User: What is the target, and where does the binder sit?

Advisor: It is RNA polymerase subunit sigma-70 from Amycolatopsis, possibly just one domain. The site is mostly helical, a hydrophobic patch bordered by acidic residues.

User: Here is the target: MKVDDGTIPAEAFDAHRVQLRTVAHRLLGSPDAADAAMREALARLTDAGVDNNLGSWLTAVVARVCIEQLRGREADVDLSNEARLADSVGLALVIALEQLTPAERLTFVLRDLFAMPYDEIGPIVNRSPVAARQLADRARHLVHDAGIDF

And the starting design, a 68-residue minibinder: MSRRRRREEIRRRLKKLRKKMALMRYVIDYLEKQFDGGGETARRILRYMKEKLAETEEEFEEVLRRLR

Predicted structure:
């Protein structure tokens, strides 16, 4: 008998915990800061209602917490706003990319950020050029919905 | 008047290029850590991405020279 096909937010968070913590650690540069961001993200999850798009929602919450922490550091340091904005958008982009399948992620990055032709992407992702375009189109819609424009 | 507008367009282009380079660097670093010990395909992709970053960096410097 299958145990629980429906995922509650806390269980889904635990299932993704290693990936989410790894992203937070890379963004924040310290294990303690990453752990704090994970606790804050979980608290936001239990405070806000969550629907069936849970993996994407978890990623967005962790990203938002990390971006807020980085913005707090900027307030303490007189640094270029442009550099910090680009870092924040880069963080959000990577986190949105984590919501995609590996093929979708790789295709979108190679196409939209690095301008690789679909004829060259296809073999890399084991798809026809037309299928690779479809992967990139789906990924592009997610990235656009996350507010990322480049 | 169009000279002032032209320089402002150049500055706007520099801001876009700076954002793009920051994104490219971040994604390269992220994927490099995901591909640590990866195969020849992963190394080829990372090399391509680094070459494109270098091309974008050169474009930034060329555009910057137009302000000087």
């Amino acid at each position: 008998m299958k145990v629980d096909d429906g995922t509650i937010p806390a269980e889904a968070f635990d299932a993704h915990r290693v990936q989410l913590r790894t992203v937070a650690h890379r963004l924040l540069g310290s294990p303690d800061a990453a752990d704090a961001a994970m606790r804050e993200a979980l608290a936001r999850l239990t405070d806000a209602g969550v629907d069936n798009n849970l993996g994407s929602w978890l990623t967005a919450v962790v990203a938002r917490v990390c971006i807020e922490q980085l913005r707090g550091r900027e307030a303490d340091v007189d640094l270029s706003n442009e550099a910090r904005l680009a870092d924040s958008v880069g963080l959000a982009l990577v986190i949105a990319l984590e919501q995609l399948t590996p093929a979708e992620r790789l295709t979108f990055v190679l196409r939209d950020l690095f301008a690789m032709p679909y004829d060259e992407i296809g073999p890399i992702v084991n798809r026809s050029p037309v299928a690779a375009r479809q992967l990139a189109d789906r990924a592009r819609h997610l990235v656009h919905d996350a507010g990322i424009d480049f | 008047m169009s000279r002032r507008r032209r320089r402002e367009e150049i500055r706007r282009r520099l801001k876009k290029l700076r954002k793009k380079m920051a994104l490219m660097r971040y994604v390269i670093d992220y994927l490099e850590k995901q591909f640590d010990g990866g195969g020849e395909t992963a190394r080829r992709i990372l090399r391509y991405m680094k070459e494109k970053l270098a091309e974008t960096e050169e474009e930034f410097e060329e555009v910057l020279r137009r302000l000087r």

How firm is the evidence?

Advisor: All structures and outcomes here are model predictions, untested by experiment.

User: The binder's Lys52, in helix 2, grazes target Phe114. Does arginine in its place weaken binding?

Advisor: No, predicted binding looks unaffected. Arginine rests more fully against Phe114, without evident benefit, so lysine stays.

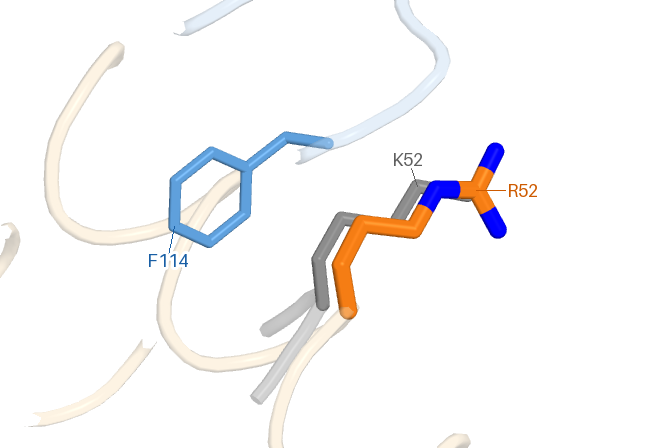
Arginine in place of Lys52 near Phe114, with the old side chain gray, the new one orange and target residues blue. In every panel, a dashed line is a polar contact in that particular model; a bond that most other predictions lack is treated as absent in the text.

User: Binder Met24, in helix 1, lies against target Leu113 and Phe114. Tell me whether glutamine there gains or loses affinity.

Advisor: It gains a great deal of predicted affinity and enters the working design. Glutamine keeps both contacts and adds a hydrogen bond to the Leu113 backbone, which probably anchors the helix.

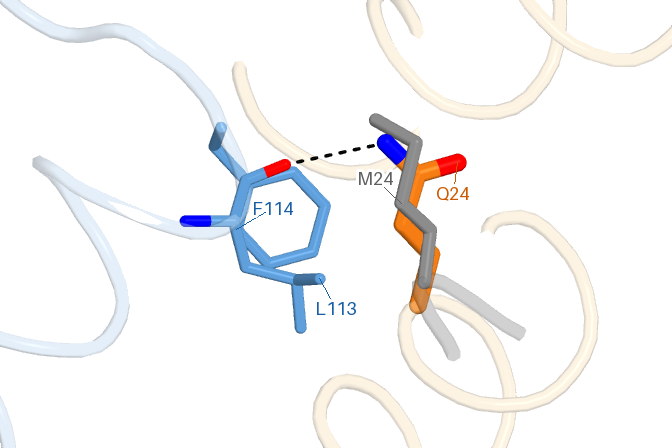
Glutamine in place of Met24, with target Leu113 and Phe114.

User: Binder Lys19, in helix 1, sits near the target's like-charged Arg71 and forms a salt bridge and backbone hydrogen bond with its Asp149. Met49, in helix 2, touches target Leu110 and Phe114. Do tyrosine at 19 and glycine at 49 together improve binding, or are they a liability?

Advisor: They're a predicted liability and are dropped. Tyrosine meets target Val89, glycine hardly reaches Phe114, and the binder shifts. Losing methionine's bulk or lysine's bonds could each be responsible.

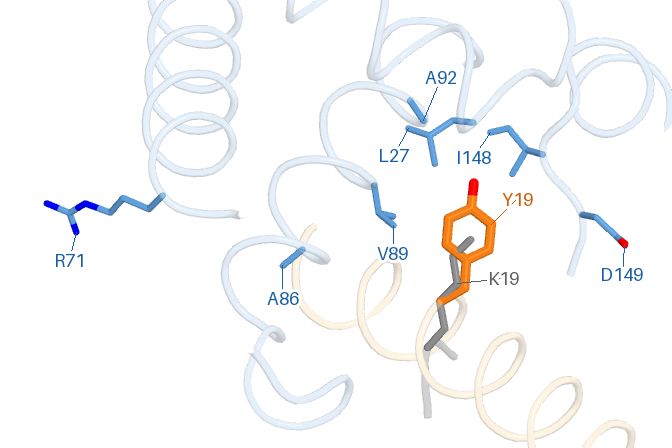
Tyrosine in place of Lys19, with target residues including Arg71, Val89 and Asp149.

User: True or false: glutamine in place of Met49 alone, beside target Leu110 and Phe114, weakens binding.

Advisor: True, predicted binding becomes far weaker, so methionine stays. No reliable bound arrangement emerges, but a polar amide plausibly suits this greasy spot poorly.

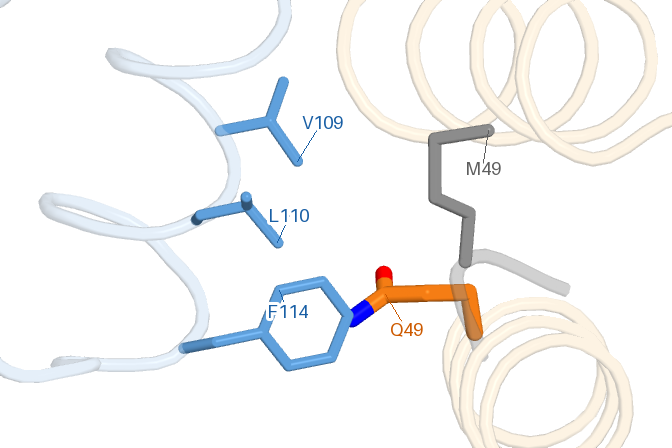
Glutamine in place of Met49, with target Val109, Leu110 and Phe114.

User: Binder Leu31, in helix 1, only brushes target Leu106 and Val109. Should tyrosine there be considered a gain-of-binding variant?

Advisor: Yes, it gains predicted binding and joins the working design. The larger ring settles against both residues, probably filling space leucine leaves empty. Binder Lys15 also gains a salt bridge to target Glu74.

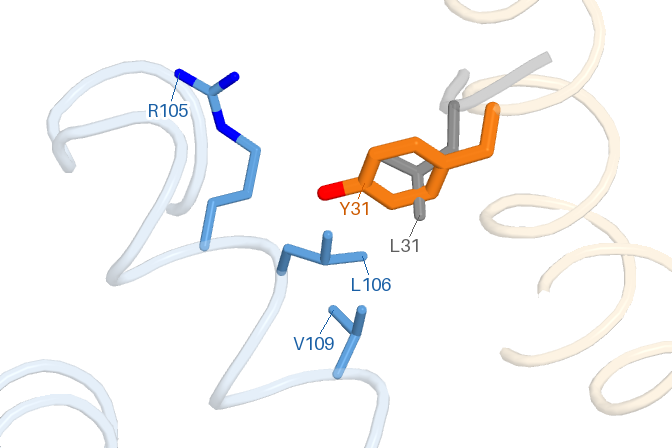
Tyrosine in place of Leu31, with target Arg105, Leu106 and Val109.

User: Binder Lys20 grazes target Leu113, and Met49 now rests on Phe114. Do serine at 20 and leucine at 49 weaken binding?

Advisor: Yes, greatly in the prediction, and neither is kept. Serine has no stable partner, leucine still touches Phe114, and binder Gln24 loses its packing against Leu113. Branched leucine may fit worse than flexible methionine, though this step cannot separate the substitutions.

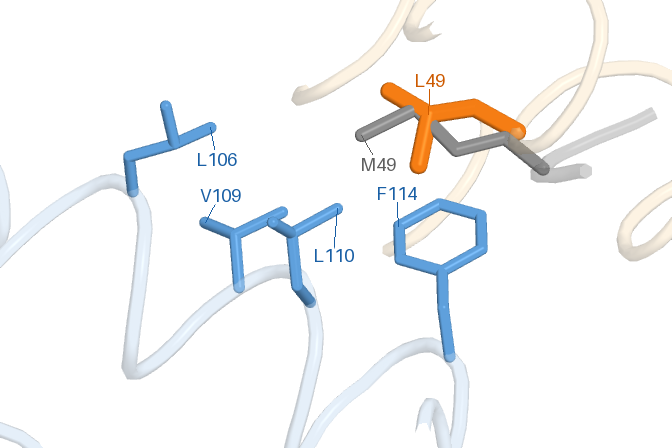
Leucine in place of Met49, with target Leu106, Val109, Leu110 and Phe114.

User: Binder Lys15, in helix 1, touches target Glu82 and pairs with Glu74, while Tyr31 covers Leu106 and Val109. Tell me whether phenylalanine at both positions gains or loses affinity.

Advisor: Neither; predicted affinity is about unchanged, and the working design stands. Phe15 lies along target Glu74, Val77 and Glu82, while Phe31 keeps tyrosine's partners and adds Arg105. The ring at 31 may matter more than the hydroxyl.

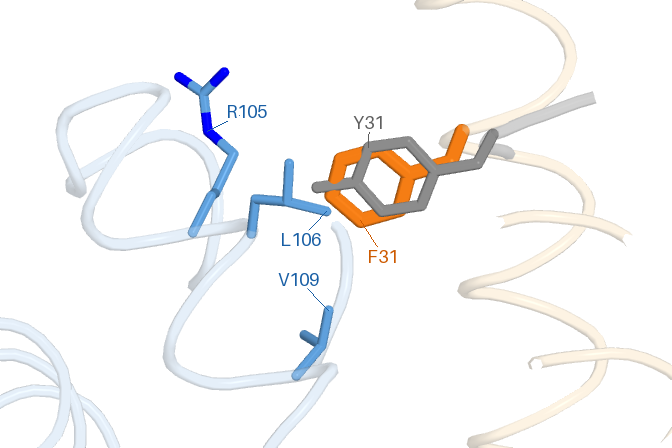
Phenylalanine in place of Tyr31, with target Arg105, Leu106 and Val109.

User: Binder Tyr48, in helix 2, lies against target Phe114 and Met116 and hydrogen-bonds to the backbone from Phe114 through Met116. Does arginine improve binding, or is it a liability?

Advisor: It's a predicted liability, so tyrosine stays. Arginine keeps the Met116 contact and forms a salt bridge with target Glu120, which apparently cannot replace the backbone bonds and Phe114 packing.

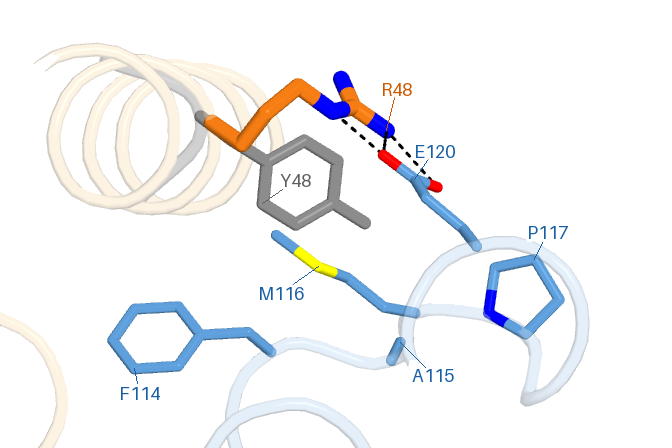
Arginine in place of Tyr48, with the target's Phe114 to Pro117 and Glu120.

User: In helix 1, binder Arg18 pairs with target Glu82, and Leu23 nestles among Val89, Leu93, Leu113 and Phe150. True or false: glutamine at 18 with isoleucine at 23 weakens binding.

Advisor: False; predicted binding barely shifts, and neither is adopted. Glutamine bonds to the target's Leu79 backbone and touches Ala83, while isoleucine meets Gly90, Leu113 and Phe150. New contacts may offset lost ones.

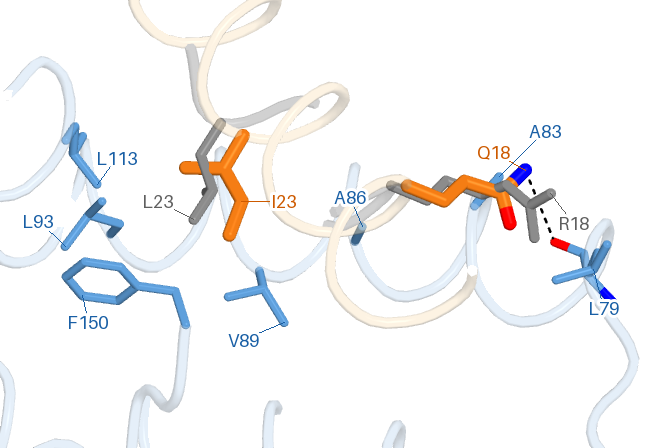
Glutamine in place of Arg18 and isoleucine in place of Leu23, with target residues including Leu79, Ala83, Leu113 and Phe150.

User: Should glutamine in place of Tyr31, which sits on target Leu106 and Val109, count as a gain-of-binding variant?

Advisor: No, it loses much predicted binding and is discarded. Glutamine only skims Leu106, and binder Tyr48 loses its bonds to target Ala115 and Met116. This again suggests position 31 needs a large hydrophobic face.

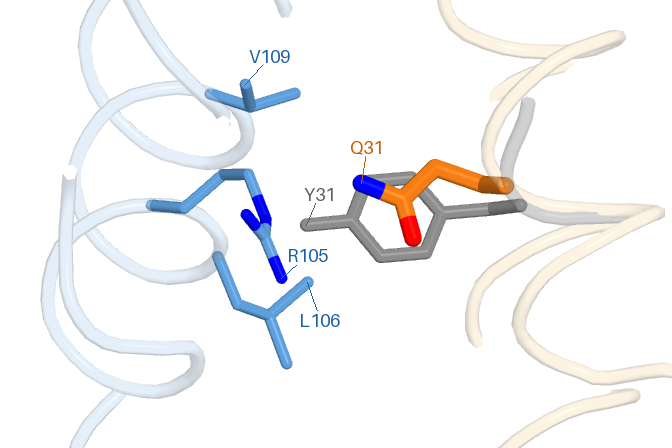
Glutamine in place of Tyr31, with target Arg105, Leu106 and Val109.

User: Does isoleucine in place of Lys15, which contacts target Glu74 and Glu82, weaken binding?

Advisor: No, modelled binding looks unaffected, and lysine remains. Isoleucine makes no lasting contact, so the Glu74 salt bridge seems dispensable.

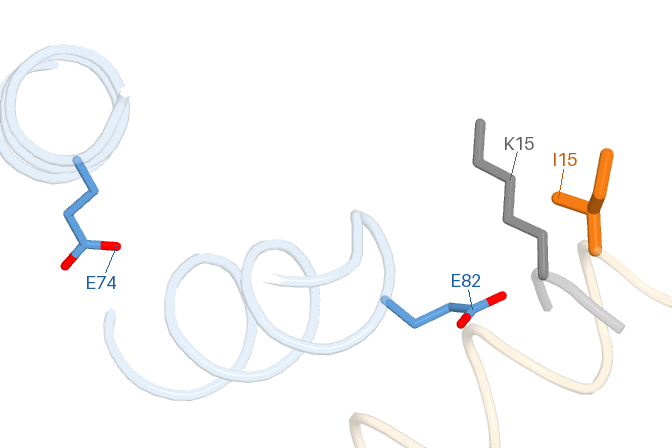
Isoleucine in place of Lys15, with target Glu74 and Glu82.

User: Binder Leu23 touches target Val89, Leu93, Leu113 and Phe150, and Val27, a turn along, touches Val109, Leu113 and Phe114. Tell me whether methionine at 23 with threonine at 27 gains or loses affinity.

Advisor: It gains predicted affinity, and both enter the working design. Methionine keeps leucine's partners, while threonine keeps Val109 and Leu113. Binder Lys19 now leans on target Ala86 and loses its backbone bond to Asp149. The contacts don't explain the gain, and neither substitution can be credited alone.

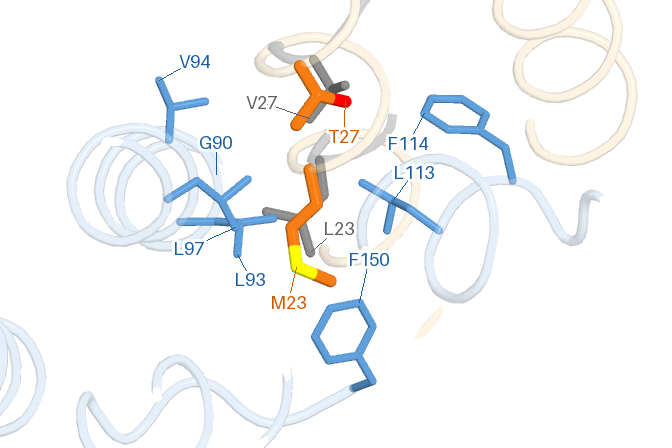
Methionine in place of Leu23 and threonine in place of Val27, with target residues including Leu93, Leu113, Phe114 and Phe150.

User: Does arginine in place of Lys19, beside target Ala86, improve binding, or is it a liability?

Advisor: Neither; it's predicted to be neutral, so lysine stays. Arginine keeps Ala86 and adds a salt bridge to target Glu74, perhaps too exposed to water to matter.

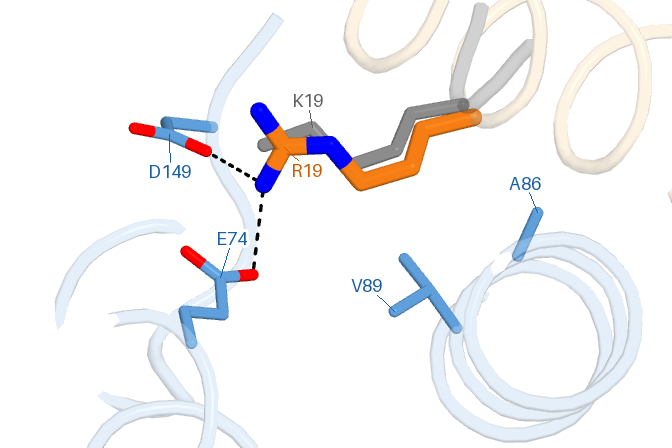
Arginine in place of Lys19, with target Glu74, Ala86, Val89 and Asp149.

User: Binder Gln24 bonds to the target's Leu113 backbone and touches Phe114. True or false: leucine there weakens binding.

Advisor: True, it becomes far weaker in the model, and glutamine stays. Leucine still touches Phe114 but, like methionine, cannot supply that hydrogen bond, which points to the bond as glutamine's advantage.

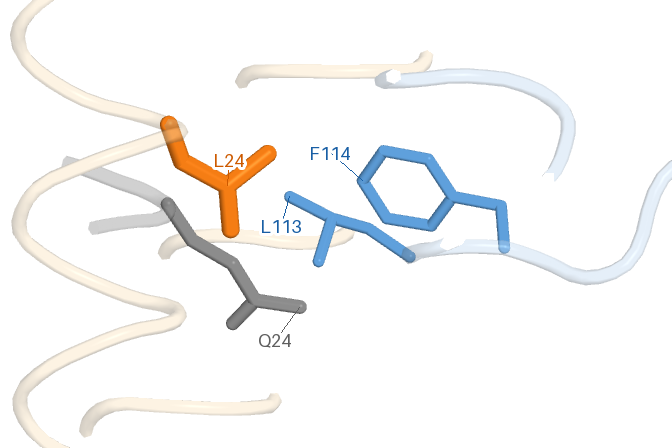
Leucine in place of Gln24, with target Leu113 and Phe114.

User: Binder Lys19 touches target Ala86, and Tyr26, in helix 1, spans Asp87, Gly90 and Leu91. Should valine at 19 with aspartate at 26 be considered a gain-of-binding variant?

Advisor: No, it loses predicted binding and is set aside. Valine touches Ala86 and Val89, while aspartate bonds to the Leu91 backbone. Trading a broad ring for a negative charge near Asp87 may be the cost, though valine could contribute.

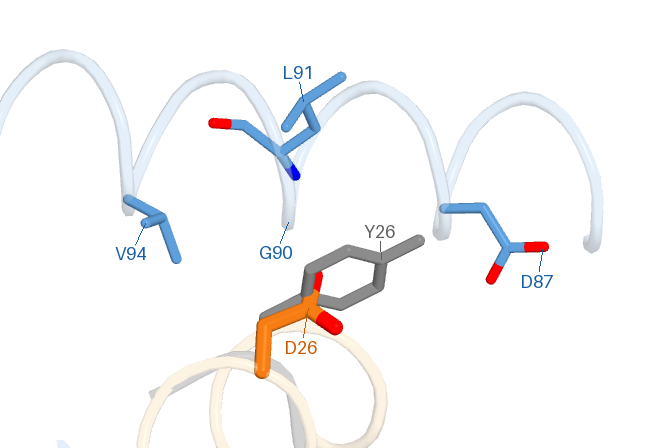
Aspartate in place of Tyr26, with target Asp87, Gly90, Leu91 and Val94.

User: Binder Lys52 now rests on target Phe114. Does phenylalanine in its place weaken binding?

Advisor: No, predicted binding looks unaffected, and lysine is retained. The ring touches Phe114 and Ala115, but as with arginine, extra contact here seems to add little.

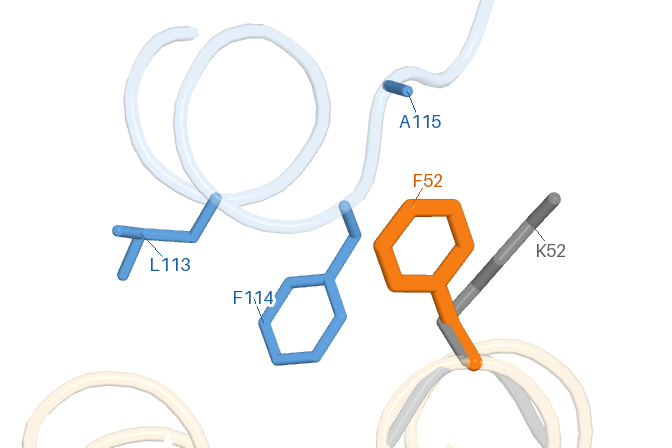
Phenylalanine in place of Lys52, with target Leu113, Phe114 and Ala115.

User: Binder Ala22, in helix 1, sits against target Ala86. Tell me whether glycine gains or loses affinity.

Advisor: It loses predicted affinity, so alanine stays. Glycine scarcely reaches Ala86 or Gly90. Removing the methyl probably leaves a gap and makes the helix less stable.

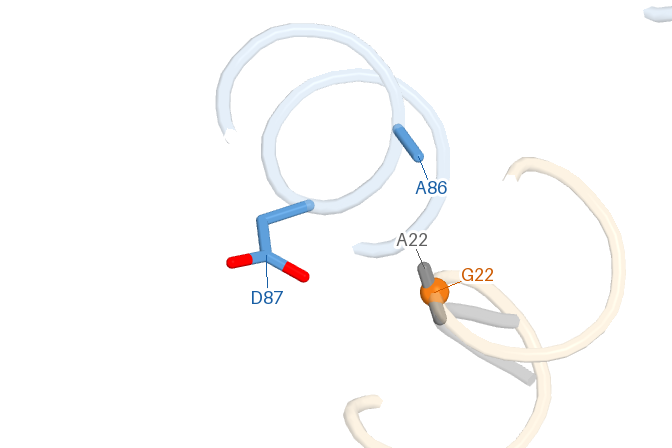
Glycine in place of Ala22, with target Ala86 and Asp87.

User: Binder Lys15 pairs with target Glu74 and touches Glu82. Does serine improve binding, or is it a liability?

Advisor: Neither; it's neutral in the prediction and isn't adopted. Serine merely brushes Glu82, further suggesting that this position contributes little.

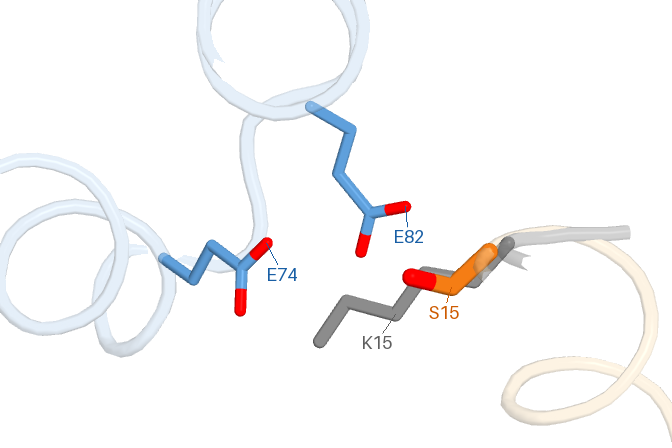
Serine in place of Lys15, with target Glu74 and Glu82.

User: Which design is best overall?

Advisor: The one carrying Met23, Gln24, Thr27 and Tyr31, with a confidently modelled interface and far better predicted binding than the start: MSRRRRREEIRRRLKKLRKKMAMQRYTIDYYEKQFDGGGETARRILRYMKEKLAETEEEFEEVLRRLR

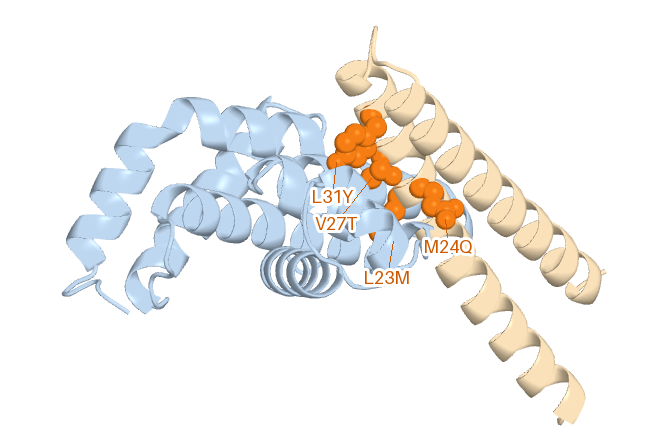
The final complex, with the target pale blue, the binder pale orange and side chains that differ from the start as orange spheres.

User: What does this target want from a binder?

Advisor: The predictions favor hydrophobic packing around target Leu106, Val109, Leu113 and Phe114, secured by hydrogen bonds to the target's backbone. On binder helix 1, that means glutamine at 24, an aromatic ring at 31, alanine at 22, methionine at 23 paired with threonine at 27, and probably tyrosine at 26. On helix 2, it means tyrosine at 48 and methionine at 49.

Binder positions 15 and 52 look tolerant, and added salt bridges bring no evident gain. The predictions argue against leucine or methionine at 24, glutamine at 31 or 49, arginine at 48 and glycine at 22. Glycine or leucine at 49 and aspartate at 26 are also suspect, though each appears only alongside another substitution.